The target is the G domain of a bacterial FeoB-type protein, a family known for ferrous iron uptake. The site spans a sheet face around K39 and V41, a loop carrying Y30 and P31, and the stretch from D72 to D78.

Target: MNIVLVGNPNVGKSVIFNALTGKYVTVSNYPGTTVEVAKGVGKFSGHTLSVIDTPGVNSLTAHSEDEKVTKDILSRSDISAIVQVADSKNMKRSLLLTLELMELNIPLVLNLK

Starting antibody Fv: VH: EVQLQESGAELMKPGASVKISCKATGYNITSRIMEWIKQRPGHSLEWIGEIDASSGRTYYNEKVKGKVTFTADASSNTAYMQLSSLTSEDSAVYYCARKDDGFDYWGQGTTLTVSS VL: DIELTQSPATLSVTPGDSVSLSCRASQSIVLFLHWYQQKSHESPRLLIKYADDLLSGIPSRFSGSGSGTDFTLSINSVETEDFGVYFCQQTDFAYATFGGGTKLDIK

The predicted pose of the binder on its target:
Amino acid sequence: MNIVLVGNPNVGKSVIFNALTGKYVTVSNYPGTTVEVAKGVGKFSGHTLSVIDTPGVNSLTAHSEDEKVTKDILSRSDISAIVQVADSKNMKRSLLLTLELMELNIPLVLNLK
Amino acid sequence: EVQLQESGAELMKPGASVKISCKATGYNITSRIMEWIKQRPGHSLEWIGEIDASSGRTYYNEKVKGKVTFTADASSNTAYMQLSSLTSEDSAVYYCARKDDGFDYWGQGTTLTVSS
Amino acid sequence: DIELTQSPATLSVTPGDSVSLSCRASQSIVLFLHWYQQKSHESPRLLIKYADDLLSGIPSRFSGSGSGTDFTLSINSVETEDFGVYFCQQTDFAYATFGGGTKLDIK
């Protein structure tokens, strides 16, 4: 089961990532890019999750390398669900990203901090 | 039940091309990544690459770039691997496999023999 | 590129013996390590995913352990149907590597 974390820059997405994965984390460049992507494994009550921590992005328009990588990851057919980490202090920015993620037809969980 | 049925054994001459098929039943090939693996007799498994049939995106092992081309046909639920400019080093069993965390379902293998 | 080194290359045992098969990665792969069994003239079969997560239908005498660079597949009380070759595999984005295999033979 592959879970992708998405969120605006600086929303504390790494805190949620660490809570899901603990010590089982590695970082590598996304294929064909210099963009670093963290991956980890979380184990919960007999379930094993692969967790991908994408770069922080404000949109999926693919204007930056980070946006291109995030959009590319989300386009993979092996993604099971998206967890959006959102900052309750900046809801407009977070909800604009939420609307773009909802168009992807992938199960979406919104985590408010 | 998920099954991957590969095309039958091939006997080919050097310099020819061959296209191996992998027909999936029990799931839609656009919902998972399809993997291709080579195994020469007495050797380990060698990852050749993968195709995401939903987008047509492919990734190849650097060692086989220019030799191998992956395609997929969603309407027939079938993935394909084409090998070109065959040599005796291409003689092997070729597997397709579905990726779902590990490679959870494998085709039965296609034996390719390249001889003069 | 990540290299996976399996040892021993061949292990000869009597049914009822307990064995451990080693897989070492050239750099940390965390828990992105899977184990396969291949019997003679058959396709590989996935046994364990993510180092220690046993697939449904695989006998409980199989177990996996390890993280980072060192991984172990254990078989408690080998049965006759367990003979064959065992492969470890790492996976990453659009990339996978197999180990060289360990052949489990009857003594």
């Amino acid at each position: 089961m592959n879970i992708v974390l998405v969120g605006n820059p600086n929303v504390g997405k790494s805190v949620i990532f660490n809570a899901l994965t603990g010590k089982y984390v590695t970082v590598s460049n996304y294929p064909g890019t210099t963009v670093e992507v963290a991956k980890g494994v979380g184990k919960f009550s007999g379930h094993t999750l692969s967790v991908i921590d994408t770069p922080g992005v404000n949109s999926l328009t693919a204007h930056s390398e980070d946006e291109k990588v995030t959009k590319d990851i989300l386009s993979r057919s092996d993604i099971s669900a998206i967890v959006q980490v959102a900052d309750s202090k900046n809801m407009k920015r977070s909800l604009l990203l939420t609307l773009e993620l909802m168009e992807l037809n992938i199960p979406l969980v919104l985590n408010l901090k | 039940e998920v099954q991957l049925q590969e095309s039958g054994a091939e006997l080919m001459k050097p310099g020819a091309s061959v296209k191996i098929s992998c027909k999936a039943t029990g799931y839609n090939i656009t919902s998972r990544i399809m993997e291709w693996i080579k195994q020469r007799p007495g050797h380990s498994l060698e990852w050749i690459g993968e195709i995401d049939a939903s987008s047509g995106r492919t990734y190849y092992n650097e060692k086989v770039k220019g030799k191998v081309t992956f395609t997929a046909d969603a309407s027939s639920n079938t993935a394909y691997m084409q090998l070109s400019s065959l040599t005796s080093e291409d003689s092997a069993v070729y597997y397709c496999a579905r990726k779902d965390d590990g490679f959870d379902y494998w085709g039965q293998g296609t034996t390719l023999t390249v001889s003069s | 590129d990540i290299e996976l080194t399996q040892s021993p290359a061949t292990l000869s045992v009597t049914p009822g013996d307990s064995v451990s098969l080693s897989c070492r990665a050239s750099q940390s792969i965390v828990l992105f390590l899977h184990w396969y069994q291949q019997k003679s003239h058959e396709s590989p079969r996935l046994l364990i995913k993510y180092a220690d997560d046993l697939l449904s239908g695989i006998p409980s005498r199989f177990s996996g352990s390890g993280s980072g660079t060192d991984f172990t597949l254990s078989i408690n009380s080998v049965e006759t149907e367990d003979f064959g070759v065992y492969f470890c595999q790492q996976t990453d984005f659009a990339y996978a590597t197999f180990g060289g295999g360990t052949k489990l033979d009857i003594k």

Numbering is sequential along each chain. Antibody residues are labelled heavy or light, and all others belong to the target. Every structure and outcome here is computed, with nothing measured at the bench. Each step is compared with the best design so far, the incumbent.

## Step 1: Arginine and aspartate

Heavy R32H + light D92W replaces an arginine that grazes S77 and an aspartate salt-bridged to K39. Predicted affinity falls. The histidine stays peripheral, while the tryptophan lies against K39 without balancing its charge, a likely cost.

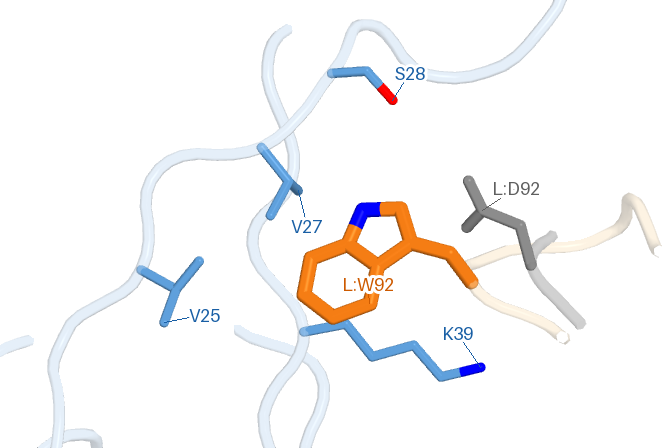
Light D92W near target S28 and K39, with the old side chain gray, the new one orange and target residues blue. These views use one predicted model apiece and draw its polar contacts as dashes; the discussion ignores those that don't recur across predictions.

## Step 2: Both chains

The mutations are heavy D52G + R57S + K99R and light F32L. Heavy D52 hydrogen-bonds to S77, heavy R57 engages D72 and S75, heavy K99 sits near the like-charged R76, and light F32 covers K39, G40 and V41.

The set is computed to be unfavorable. Glycine and serine give up the polar bonds, arginine keeps the charge conflict, and leucine reaches only V41. Any of these could contribute.

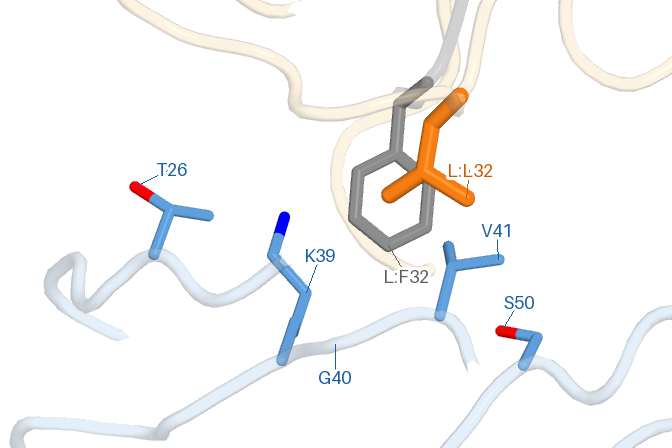
Light F32L beside target K39, G40 and V41.

## Step 3: Aromatic exchanges

Next comes heavy Y59F with light S28T + Y50H + D92Y. Heavy Y59 and light S28 make glancing contacts, light Y50 rests on V41, T48 and S50, and light D92 pairs with K39.

Predicted affinity drops sharply. The histidine retains only T48, and the K39 salt bridge again gives way to ring packing. Thinner coverage of the sheet plausibly compounds the lost charge pair.

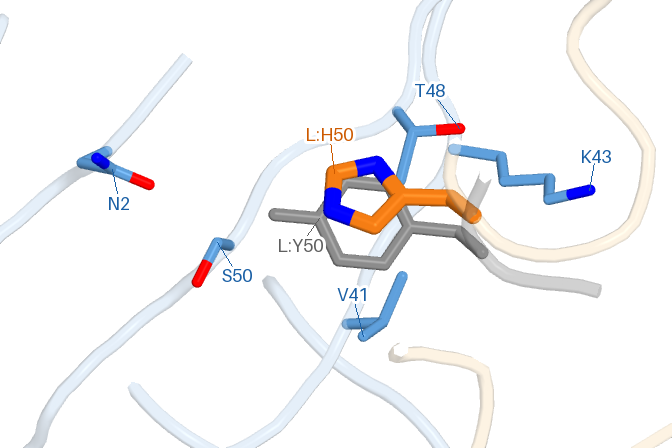
Light Y50H near target V41, T48 and S50.

## Step 4: Heavy 33 and 59

Heavy I33A + Y59W changes an isoleucine resting on D78 and a tyrosine that only brushes Y30, P31 and D72. The pair is computed to be favorable and becomes the incumbent.

The broader tryptophan ring packs against Y30 and P31, and heavy A33 forms a backbone hydrogen bond with S77. Removing a greasy side chain from beside an acid may also help.

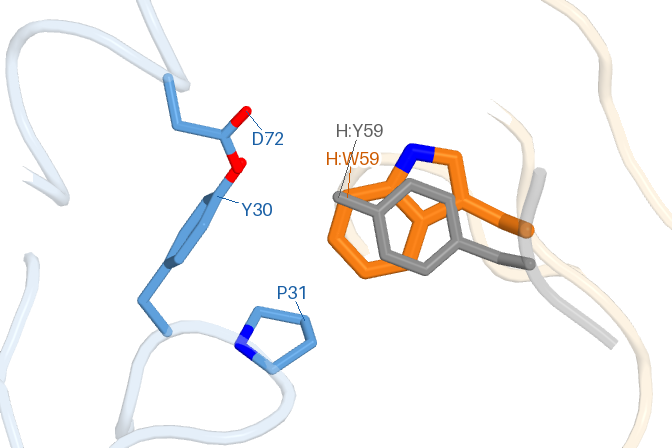
Heavy Y59W with target Y30, P31 and D72.

## Step 5: Hydroxyl groups

Heavy S54G joins light F32Y + D52S. Heavy S54 skims S75 and S77, light F32 lies across K39 to V41, and light D52 salt-bridges K43. Predicted affinity rises, and all three carry forward.

The tyrosine preserves the ring's packing and adds hydrogen bonds to S50 and the G40 backbone, a plausible source of the gain. Light S52 hydrogen-bonds to K43, while light D53 takes over the salt bridge.

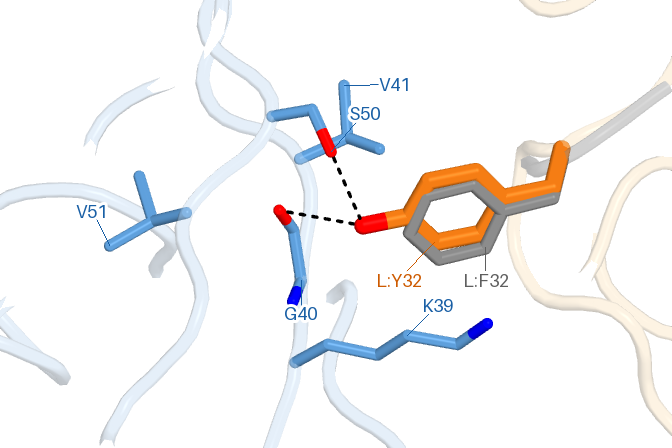
Light F32Y among target K39, G40, V41 and S50.

## Step 6: Nonpolar replacements

This step combines heavy D101F with light L31A + F93L + Y95F. Heavy D101 hardly reaches M1 and N2, and light L31 contacts Y24 and V41. Light F93 nestles among Y30, P31, V37, K39 and I52, with light Y95 also on P31.

The result is computed to be strongly unfavorable. Heavy F101 gains packing and light F95 keeps P31, but the alanine loses steady contact and the leucine lets go of P31 and V37. Those hydrophobic losses probably dominate.

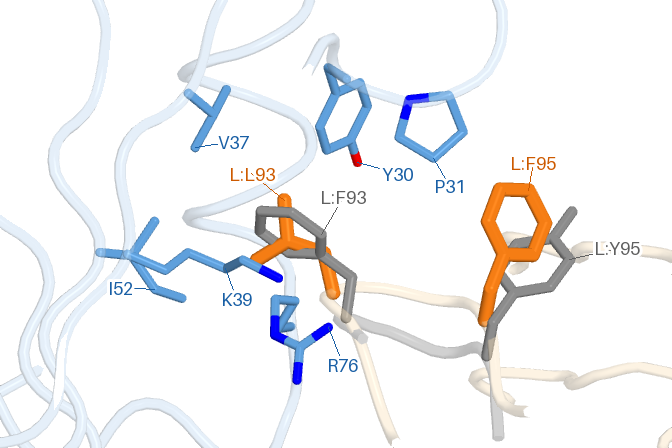
Light F93L + Y95F near target Y30, P31, V37 and I52.

## Step 7: Heavy 52 and 57, light 91

Heavy D52N + R57Y and light T91L replace, respectively, a hydrogen-bond partner of S77, the salt-bridge partner of D72 and a marginal neighbor of K39. Predicted affinity declines.

The asparagine bonds to the S75 backbone, the tyrosine leans on S75, and the leucine remains marginal. Losing the charge pair with D72 is a reasonable suspect.

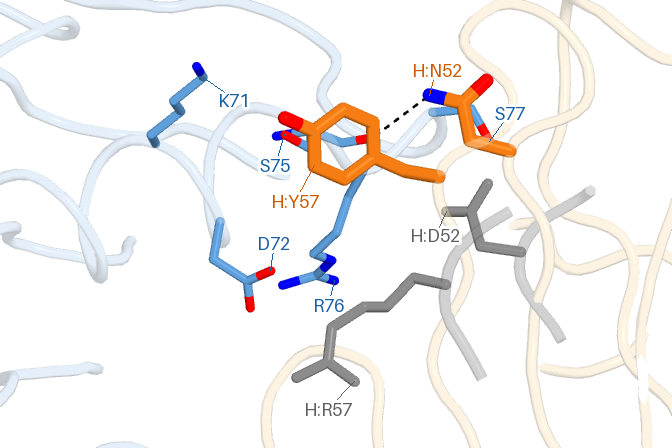
Heavy D52N + R57Y beside target D72, S75 and S77.

## Step 8: Around Y30 and P31

Heavy W59R accompanies light Y32L + F93M + A94W. Heavy W59 and light F93 both press on Y30 and P31, light Y32 bonds to G40 and S50, and light A94 grazes R76. Predicted affinity falls steeply.

Light W94 finds Y30, P31 and V37, but the methionine shifts away from Y30, P31 and I52. The arginine has little contact, and the leucine cannot make the tyrosine's hydrogen bonds. One new ring apparently cannot replace three established ones.

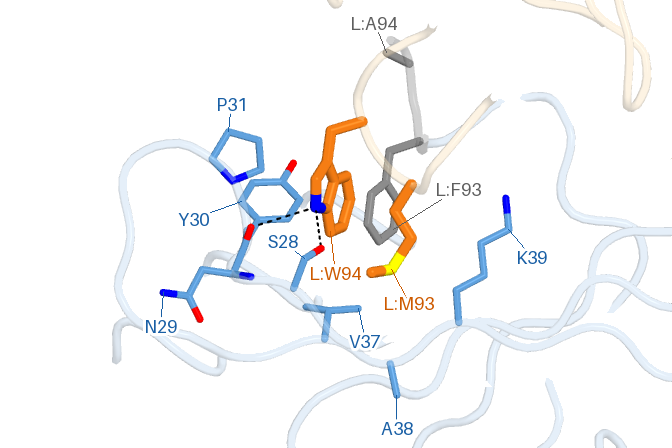
Light F93M + A94W near target S28, Y30, P31 and V37.

## Step 9: Light 91 and 93

Light T91S + F93P alters a threonine at the edge of K39 and the ring lodged among Y30, P31, V37, K39 and I52. The change is computed to be highly unfavorable.

Proline merely brushes K39, serine has no steady contact, and light Y95 leaves P31. Vacating the hydrophobic patch is the likeliest cause, though proline may also reshape the loop.

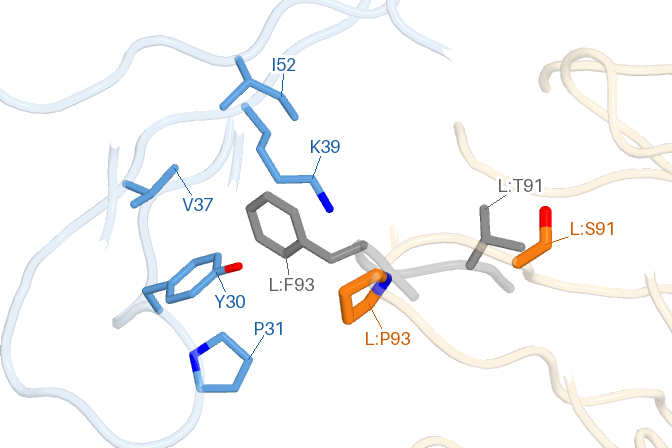
Light F93P + T91S with target Y30, P31, V37, K39 and I52.

## Step 10: Leucines and aspartates

In heavy D52L with light V30L + L31D, the outgoing aspartate bonds to S77, the valine touches Y24 and T26, and the leucine touches Y24 and V41. Predicted affinity takes a large fall.

Light L30 broadens its packing and light D31 hydrogen-bonds to Y24. However, heavy L52 loses the S77 bonds, and a charge now sits against nonpolar V41. Both look like poor chemical matches.

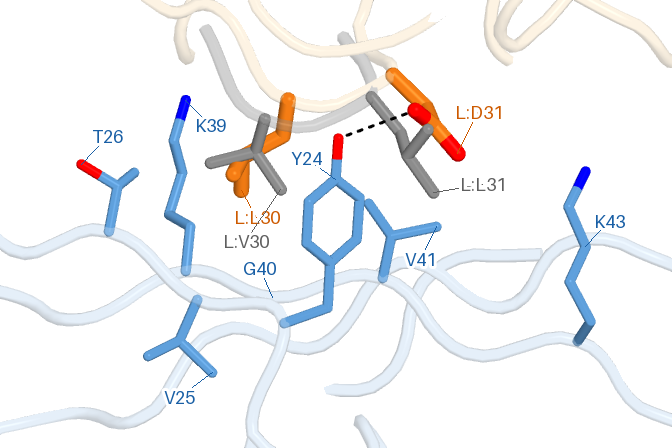
Light V30L + L31D near target Y24, V25, T26 and V41.

## Step 11: Small side chains

Heavy D52N + G54V comes with light V30A + A94G. Heavy D52 bonds to S77, light V30 rests on Y24 and T26, and heavy G54 and light A94 skim S77 and R76 respectively. The combination is computed to be favorable and takes over as incumbent.

The asparagine bonds to the S75 backbone and the alanine fits against V25 and T26, while the valine and glycine make little or no contact. Heavy W59 now hydrogen-bonds to D72, and heavy E50 packs against R76. Heavy D52N also appeared in step 7, so its effect may depend on its company, including heavy R57.

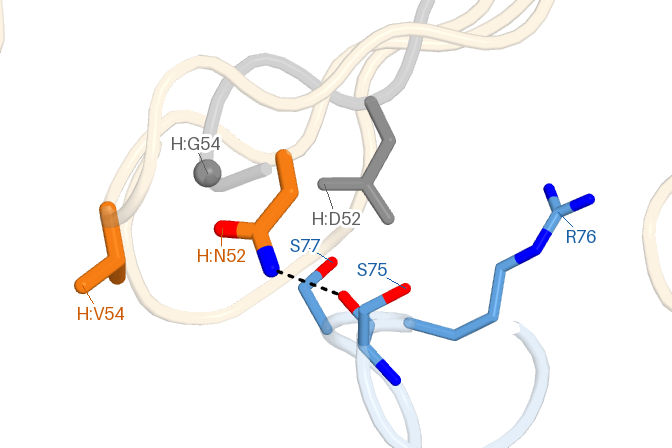
Heavy D52N + G54V beside target S75, R76 and S77.

## Step 12: Trading rings

Heavy W59Y and light Y32W + Y95F change residues that contact D72, S75 and R76 (heavy W59), K39 to V41 and S50 (light Y32), and P31 (light Y95). Predicted affinity is much lower.

Light W32 packs similarly but lacks the hydrogen bonds, and light F95 still meets P31. Heavy Y59 bonds to Y30 and D72 but abandons S75 and R76. Losses on both chains may add up.

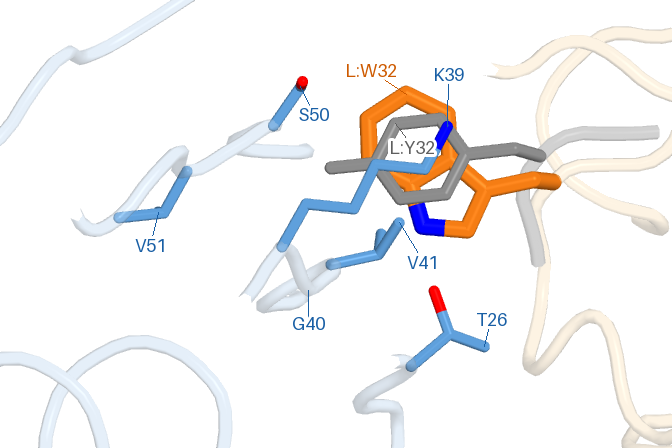
Light Y32W over target K39, G40, V41 and S50.

## Step 13: Light 28 and 93

Light S28F + F93Y replaces a serine with a backbone hydrogen bond to T26 and the ring in the Y30 patch, which now has a backbone bond with R76. The pair is computed to be very unfavorable.

The tyrosine keeps the packing, but both backbone bonds vanish, as does the heavy E50 salt bridge to R76. A hydroxyl may fit this patch poorly, though the contacts do not establish which mutation is responsible.

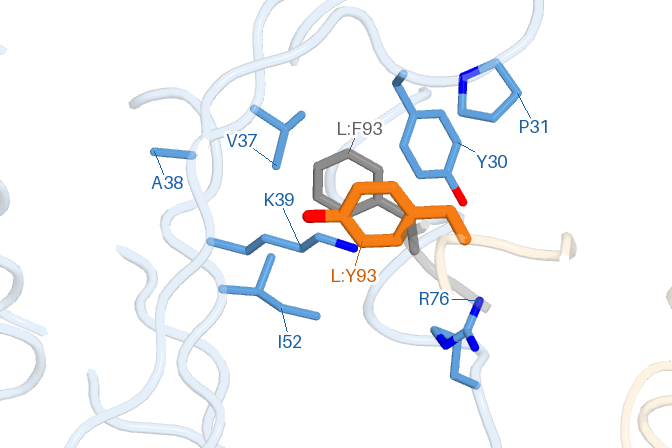
Light F93Y among target Y30, P31, V37, K39 and I52.

## Step 14: Earlier residues revisited

Heavy N52D + W59Y and light Y32F restore starting residues. The asparagine contacts S75 and S77, the tryptophan D72, S75 and R76, and the tyrosine bonds to G40 and S50. Predicted affinity drops substantially.

The aspartate regains its S77 bonds and heavy Y59 turns toward Y30 and P31, while heavy E50 loses R76. Light F32 packs without hydrogen bonding, again suggesting that the hydroxyl matters.

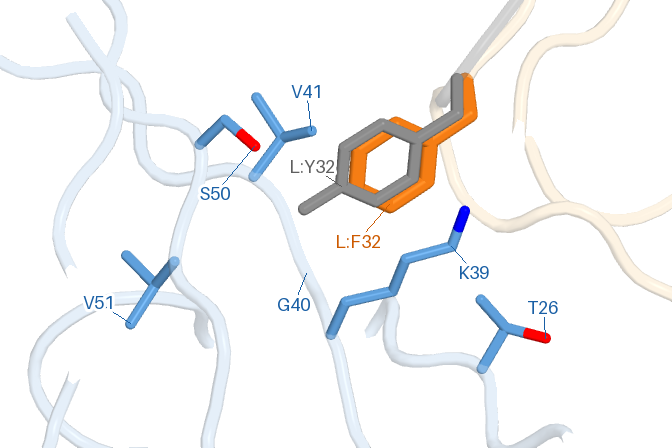
Light Y32F near target K39, G40, V41 and S50.

## Step 15: Heavy 59 and light 30

Heavy W59Y + light A30L changes the tryptophan against D72, S75 and R76 and the alanine against V25 and T26. This is computed to be strongly unfavorable.

The leucine adds Y24, but the tyrosine only grazes Y30, and heavy K99 loses a salt bridge to D78. Heavy W59Y recurs from steps 12 and 14, making it a suspect, although it is never tested alone.

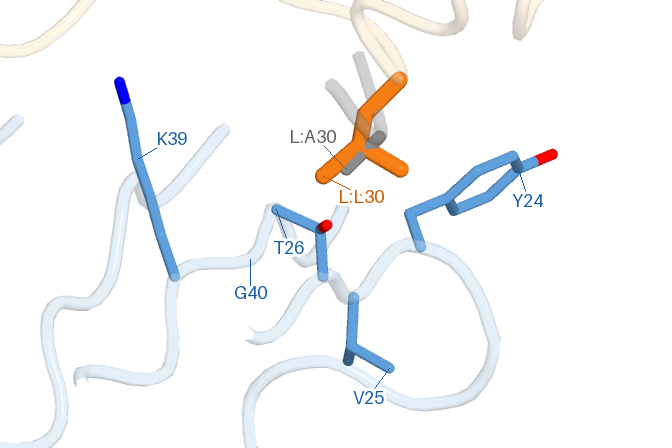
Light A30L beside target Y24, V25 and T26.

## What this target wants

The best design comes from step 11, with predicted affinity far above the start and a confidently modelled interface. It carries heavy I33A + D52N + S54V + Y59W and light V30A + F32Y + D52S + A94G.

Final design: VH: EVQLQESGAELMKPGASVKISCKATGYNITSRAMEWIKQRPGHSLEWIGEINAVSGRTWYNEKVKGKVTFTADASSNTAYMQLSSLTSEDSAVYYCARKDDGFDYWGQGTTLTVSS VL: DIELTQSPATLSVTPGDSVSLSCRASQSIALYLHWYQQKSHESPRLLIKYASDLLSGIPSRFSGSGSGTDFTLSINSVETEDFGVYFCQQTDFGYATFGGGTKLDIK

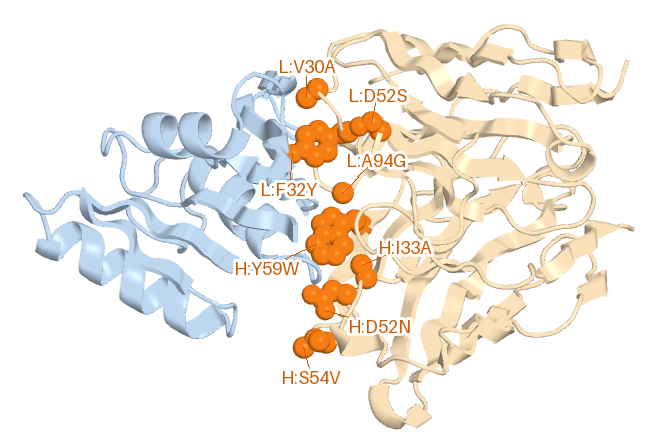
The final complex, with the target pale blue, the binder pale orange and side chains that differ from the start as orange spheres.

Because mutations always come in groups, individual preferences are inferences. On the sheet and neighboring loop, the predictions favor phenylalanine at light 93 among Y30, P31, V37 and I52, and tyrosine at light 32, where it both packs and bonds to G40 and S50. Light L31 and Y50 supply hydrophobic cover for V41, and light 30 can stay small.

The target's charges appear to want complementary partners: light D92 for K39, light D53 for K43, heavy R57 for D72 and heavy E50 for R76. Along D72 to S77, the predictions also favor tryptophan at heavy 59, a small residue at heavy 33 and a hydrogen-bonding side chain at heavy 52.

They argue against replacing the key rings, even with close relatives, placing an acid against V41, or trading a salt bridge for bulk.